Our target was an MPN domain-containing protein from Bacillaceae. The site lay between a helix bearing hydrophobic side chains and a neighboring loop, with acidic residues nearby.

Here is the target sequence: MSKNVYDKIITHCKKELPYEACGLLSGKNGKAETFWPMENIYRSSVSFSMDIEQIRLVFNLIDKRQEDLVGIYHSHPTGEAYPSKGDIAFNNYPDVGHIIVSLSRQTPVVNCFQIIENRIIPISLEIVI

We started from this nanobody: EVQLQASGGGLVRPGGSLRLSCAASGFVFRFYSMMWVRQAPGKGLEWVSAISPKGSYTSYADSVKGRFTISRDNAKNTLYLQMNSLKPEDTAVYYCAKGMILSGMGEADYWGQGTQVTVSS

The two are predicted to dock like this:
Amino acid sequence: MSKNVYDKIITHCKKELPYEACGLLSGKNGKAETFWPMENIYRSSVSFSMDIEQIRLVFNLIDKRQEDLVGIYHSHPTGEAYPSKGDIAFNNYPDVGHIIVSLSRQTPVVNCFQIIENRIIPISLEIVI
Amino acid sequence: EVQLQASGGGLVRPGGSLRLSCAASGFVFRFYSMMWVRQAPGKGLEWVSAISPKGSYTSYADSVKGRFTISRDNAKNTLYLQMNSLKPEDTAVYYCAKGMILSGMGEADYWGQGTQVTVSS
């Protein structure tokens, strides 16, 4: 992902504290190039959900840009940058990278995973200037 | 408006093959997981198979593994089910289903019109 997109993700996640932040990432050739911040309609520090109609609108915008969905991000205000049981059970989308931002420490920790059924596969997160 | 139109059903003998198609419109097909479900006479809905939005991951009910193949053509907004080695137990109305938004595989929020598959001597 670009440095600009990375910084926007961190900024959004910090702004939503104490709640989990969430959003979508789109781009071409597997690169996260476009940032789509979303409202966490649960307003929860331990779970998130996005409004179905807002996601549908964003999907239409991604389609008009001739981009693909490449990532889904959310934050853990007090947890580690690792998928919870809830993340595995309810937010599994095997075709895309799942980016988890932990804000439990002074410096954010950001990890990326592919979640296939019950398997969690770490993915290298590359930031491109 | 979401529309899913299943077709390709018919009458076949045991051991035969059929290929079902599902034409999709009213949503950005390539962003959604898709499924086949079936309903035998007098029975509830049975999940048959699912495929991820990009088509990279598939899953099958144990009763159809090795005999059925799910696929999709995102350029044509079409879902397929290749059914081989058909058994009388496969007799059902087959429905294609759209996955929930940002859901993986196995959860659907819309079912289209079904197509009848009958496997009989």

Every structure and outcome here came from computational prediction, and none was measured. Numbering runs sequentially along each chain. Substituted positions are always the binder's, and the residues they touch are the target's.

We began with R to Y at position 30 and G to L at 104. In CDR1, R30 formed salt bridges with target D63 and D68; in CDR3, G104 hydrogen-bonded to N92, backbone to backbone. Predicted binding was greatly reduced. No reliable pose emerged, so the lost charge pairing was only a suspect.

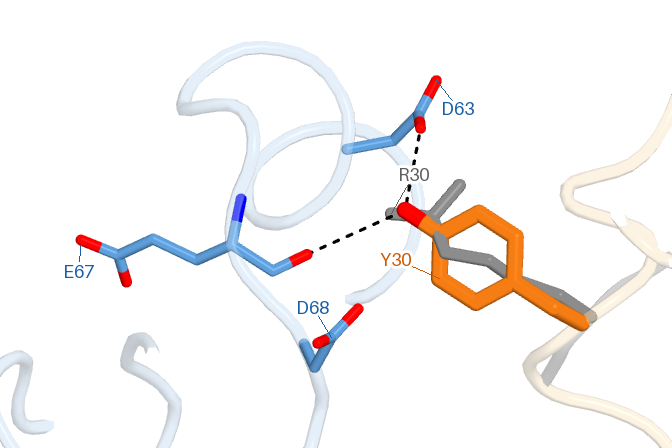
R to Y at position 30 near target D63 and D68, with the old side chain gray, the new orange and target residues blue. Only one of the repeated predictions is pictured each time, with dashes for its possible hydrogen bonds; the discussion ignores those that don't recur across predictions.

Next came F to V at position 31, G to E at 55 and Y to F at 57. F31 rested on target F59 and I62, while in CDR2, G55 grazed D95 and Y57 hydrogen-bonded to Q114. This came out far behind in the prediction, without a trustworthy pose. Valine may have been too small.

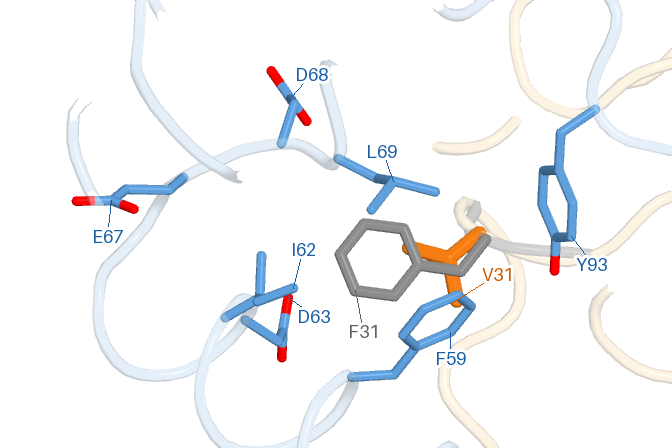
F to V at position 31, near target F59, I62 and Y93.

The third step combined F to Y at position 31, S to H at 52 and G to P at 55. F31 lay against the helix, and S52 hydrogen-bonded to target D95. Predicted affinity decreased sharply, and the pose was too uncertain to say why.

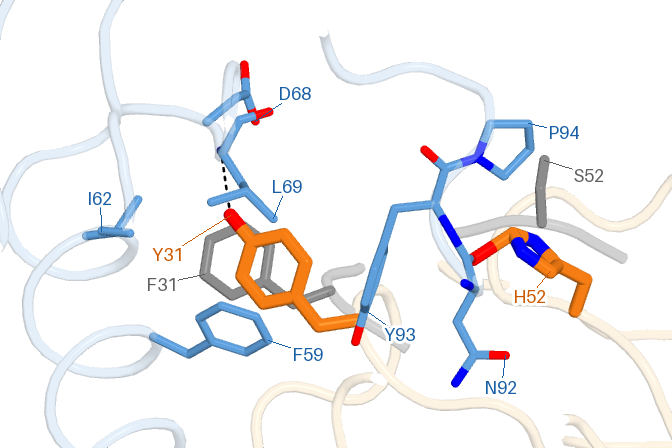
F to Y at position 31 and S to H at 52, near target F59 and Y93.

Then came V to L at position 28, F to Y at 31 and G to K at 55, where the old residues touched target D63, F59 and D95, respectively. Predicted binding was reduced. The tyrosine found backbone hydrogen bonds, but the pose shifted and binder I101 lost target I52 and R56, perhaps outweighing that gain.

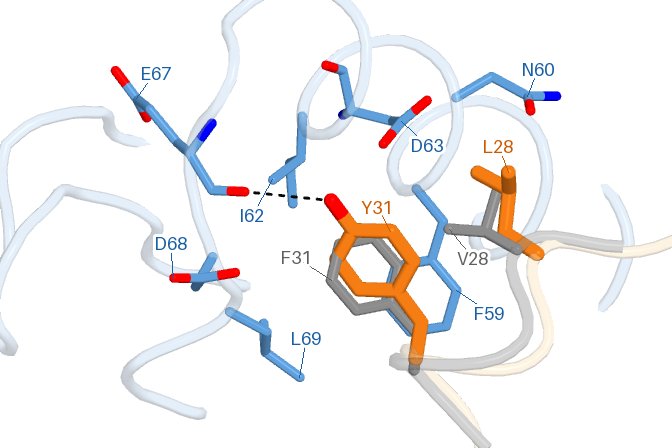
F to Y at position 31 and V to L at 28, near target F59 and D63.

Still from the starting design, we had P to D at position 53, K to R at 54 and I to P at 101. These had touched target Y93, D95 and the helix, respectively. Predicted affinity increased, making this the parent, the design that later substitutions built on. R54 hydrogen-bonded to the backbone of target L69, and P101 kept most helix contacts, possibly stiffening CDR3. Either might have offset placing D53 near the like-charged target D95.

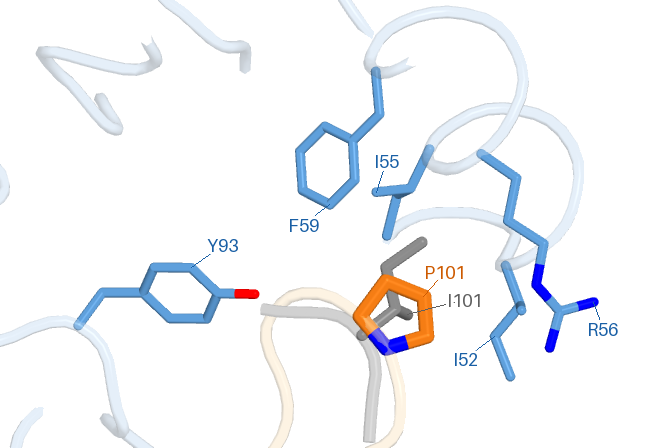
I to P at position 101, near target I52, I55 and F59.

The next step made R to Y at position 54, S to K at 56, Y to H at 57 and G to L at 104. The old residues contacted target L69, D95, E117 and N92, in that order. It came out behind in the prediction. Y54 kept the L69 bond, but K56 merely rested against D95, so a lost hydrogen bond may have contributed.

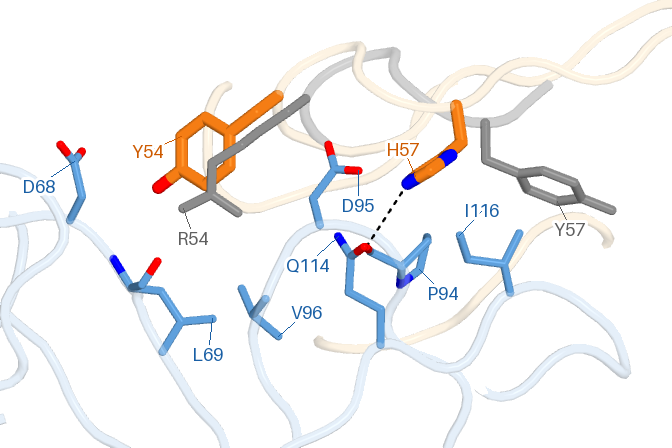
R to Y at position 54 and Y to H at 57, near target L69, D95 and I116.

We then had S to A at position 33 and L to F at 102. S33 touched target N92, and L102 occupied a hydrophobic pocket formed by L24, I55, F59, I72 and Y93. Predicted binding was improved, and both substitutions were kept. A33 made little contact, while F102 additionally reached M50 and L69, probably filling the pocket better.

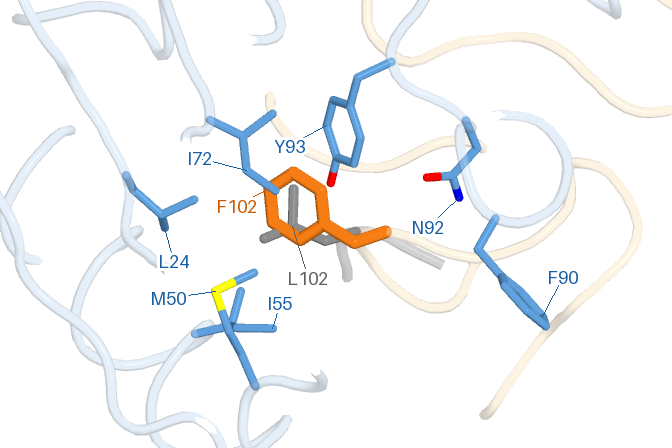
L to F at position 102, among target L24, M50, I55 and I72.

That parent received Y to G at position 32, A to T at 33, S to L at 103 and G to F at 104. Y32 leaned on target F59, S103 paired with the backbone of F90 and N92, and the others grazed the loop. These changes were predicted to weaken binding greatly. G32 lost F59 and L103 lost the pairing, which new contacts from T33 and F104 apparently could not repay.

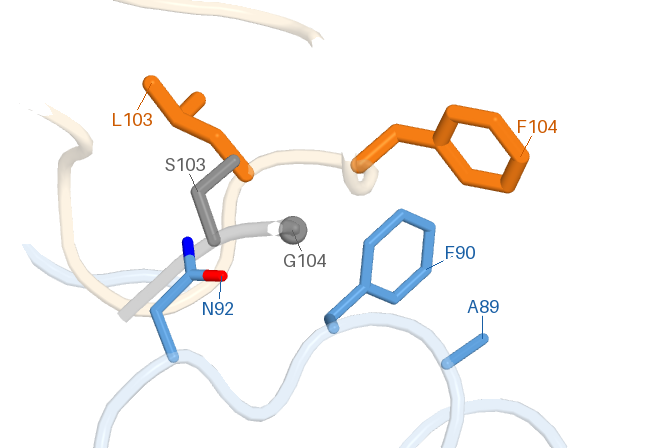
S to L at position 103 and G to F at 104, near target F90 and N92.

Next were R to K at position 30, M to Y at 100, F to L at 102 and G to P at 104. R30 bridged two target aspartates, M100 bonded to N92, F102 filled the pocket and G104 skimmed the loop. Predicted affinity decreased steeply. K30 kept only the D68 bridge and L102 lost M50 and L69, both plausible costs.

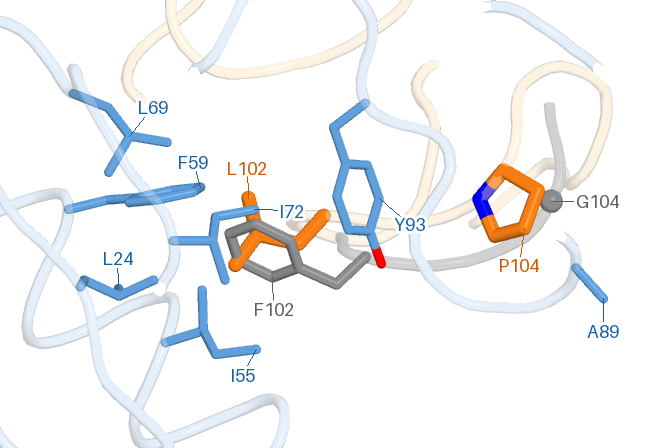
F to L at position 102 and G to P at 104, near target I55, I72 and A89.

The following step made Y to L at position 32, S to I at 52, S to M at 56 and M to S at 100. Their respective target partners had been F59, P94, D95 and N92. Predicted binding was much reduced. Only the P94 contact stayed firm, suggesting that several losses added up.

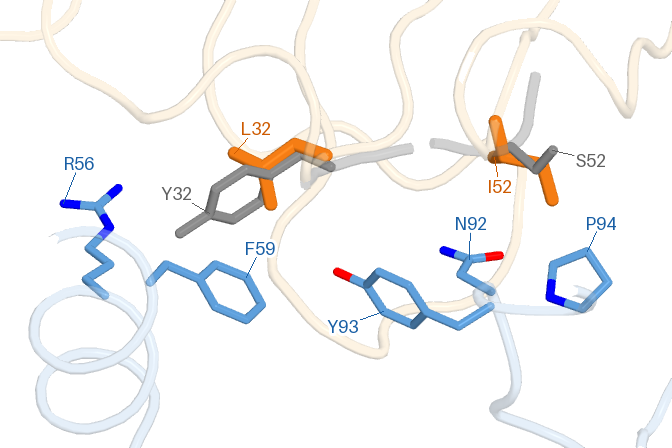
Y to L at position 32 and S to I at 52, near target F59 and P94.

Then we had D to G at position 53, R to K at 54 and F to I at 102, which had contacted target Y93, the L69 backbone and the pocket. Predicted affinity decreased. Neither K54 nor I102 reached L69, and glycine may have loosened CDR2.

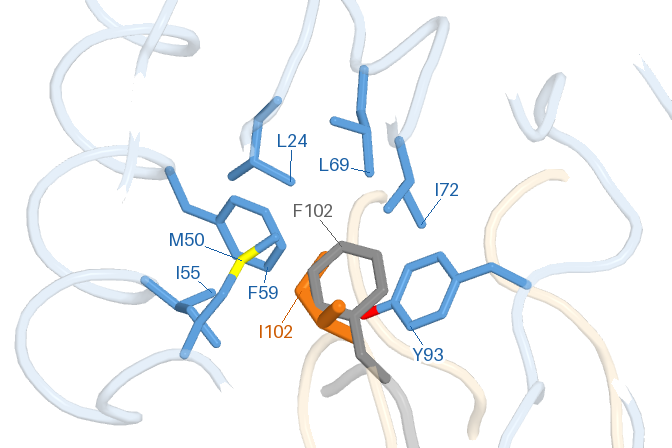
F to I at position 102, among target M50, L69 and I72.

Another step paired R to Y at position 54 with M to T at 105. R54 bonded to the backbone of target L69 and D95, and M105 lay against N92. The pair fell far behind in the prediction. Y54 kept only the L69 hydrogen bond and T105 had no lasting contact, so long, flexible side chains may have suited both places.

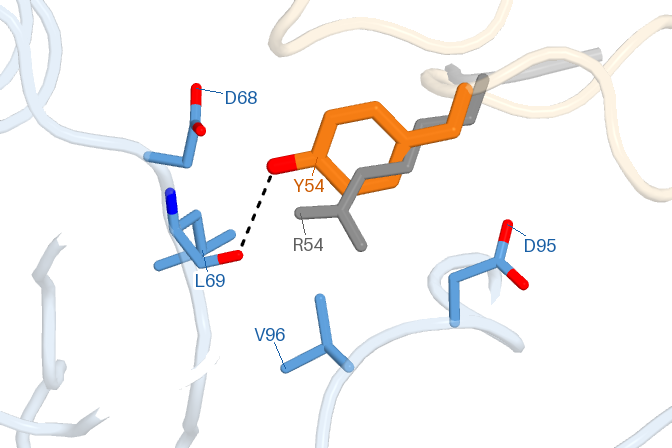
R to Y at position 54, near target L69 and D95.

Now consider R to E at position 30, Y to R at 32, D to F at 53 and P to R at 101. R30 had paired with the target's aspartates, Y32 and P101 touched F59, and D53 touched Y93. Predicted binding dropped sharply, leaving no dependable pose. Charge repulsion at 30 and charges against the hydrophobic helix were plausible causes.

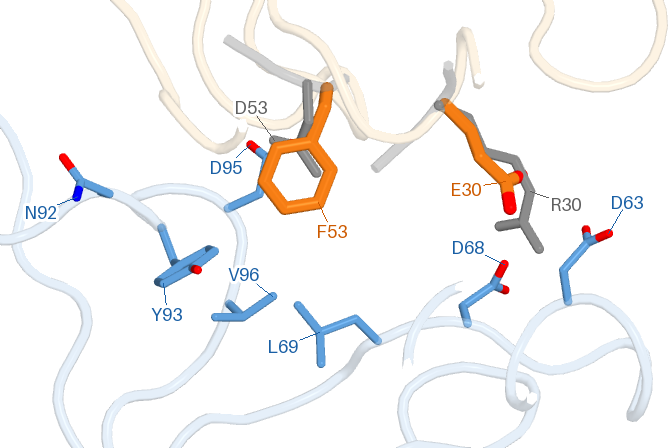
D to F at position 53 and R to E at 30, near target D63, D68 and Y93.

Two reversions followed, P to I at position 101 and F to L at 102, where the parent met the helix and the pocket. They were predicted to weaken binding considerably. I101 kept the proline's partners, but L102 held only target M50 and I72, pointing to poorer pocket filling.

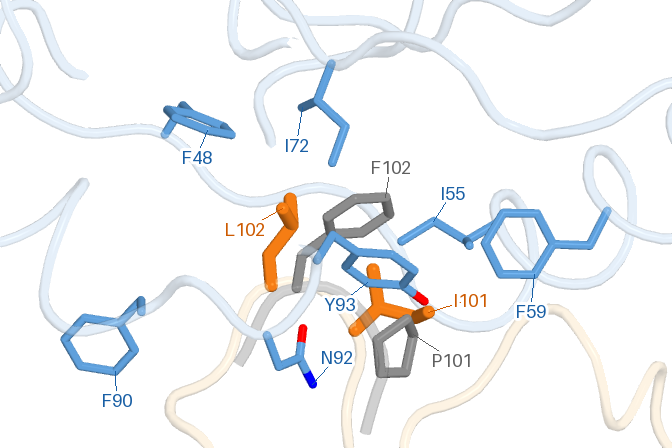
F to L at position 102 and P to I at 101, near target I55, F59 and I72.

Next came D to F at position 53, M to K at 100, G to P at 104 and G to N at 106. D53 sat on target Y93 near D95, M100 bonded to N92, and the glycines made little or no contact. This came out ahead in the prediction and became the parent. F53 nestled against L69, Y93, D95 and V96, K100 reached I52, P104 met F90, and N106 stayed free. Binder R54 also gained a salt bridge to D68. Trading repulsion for packing probably helped, though no substitution was tested alone.

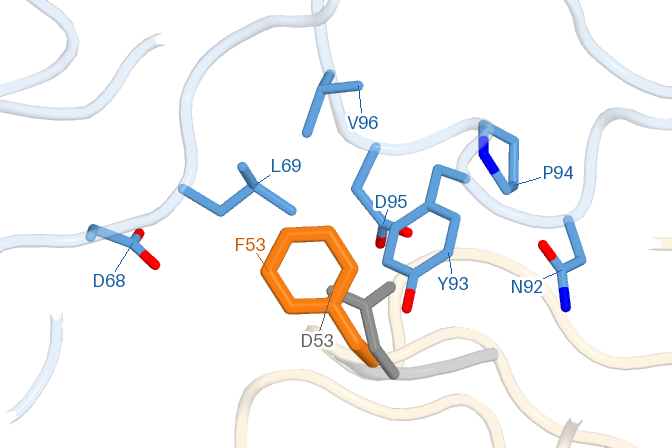
D to F at position 53, among target L69, Y93, D95 and V96.

On that parent came F to Y at position 31 and P to A at 101, both against the target helix. Predicted binding was reduced. Y31 bonded to the E67 backbone and A101 still touched the helix, but R54 lost its bridge to D68. The added hydroxyl may have disturbed that corner.

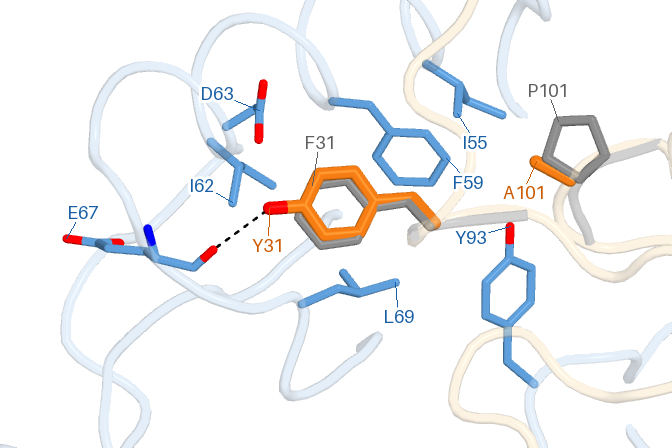
F to Y at position 31 and P to A at 101, near target I55, F59 and E67.

Then came S to E at position 52, R to P at 54 and F to Q at 102, which had engaged target D95, D68 and the pocket, respectively. Predicted affinity decreased greatly. E52 lost the hydrogen bond, P54 lost the salt bridge, and Q102 touched only I55, probably being too polar for the pocket.

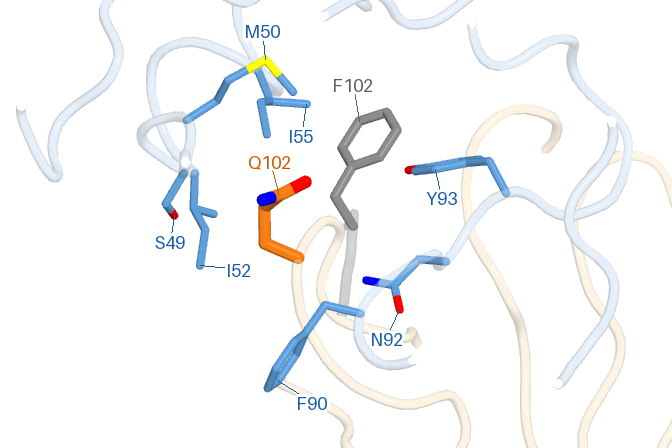
F to Q at position 102, near target M50, I55 and Y93.

The best design was therefore that of step fifteen, far ahead of the start in the prediction: EVQLQASGGGLVRPGGSLRLSCAASGFVFRFYAMMWVRQAPGKGLEWVSAISFRGSYTSYADSVKGRFTISRDNAKNTLYLQMNSLKPEDTAVYYCAKGKPFSPMNEADYWGQGTQVTVSS

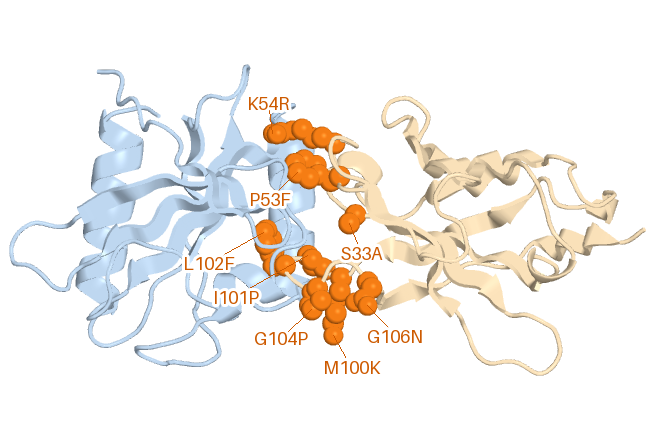
The final complex, with the target pale blue, the binder pale orange and side chains that differ from the start as orange spheres.

So what did this target want? The predictions favored phenylalanine at binder positions 31, 53 and 102, against the helix, the patch beside target Y93 and the hydrophobic pocket. They favored arginine at 30 and 54 facing the aspartates, tyrosine at 32 on target F59, and a small hydrogen-bonding serine at 52. In CDR3, they preferred proline at 101 against the helix, with S103, P104 and M105 following the target loop.

Because substitutions came in groups, each preference remains an inference. Still, the predictions argued against tyrosine at 31, smaller or polar residues at 102, acidic residues beside the target's aspartates, and bulky replacements at 103 and 104, where the two backbones met.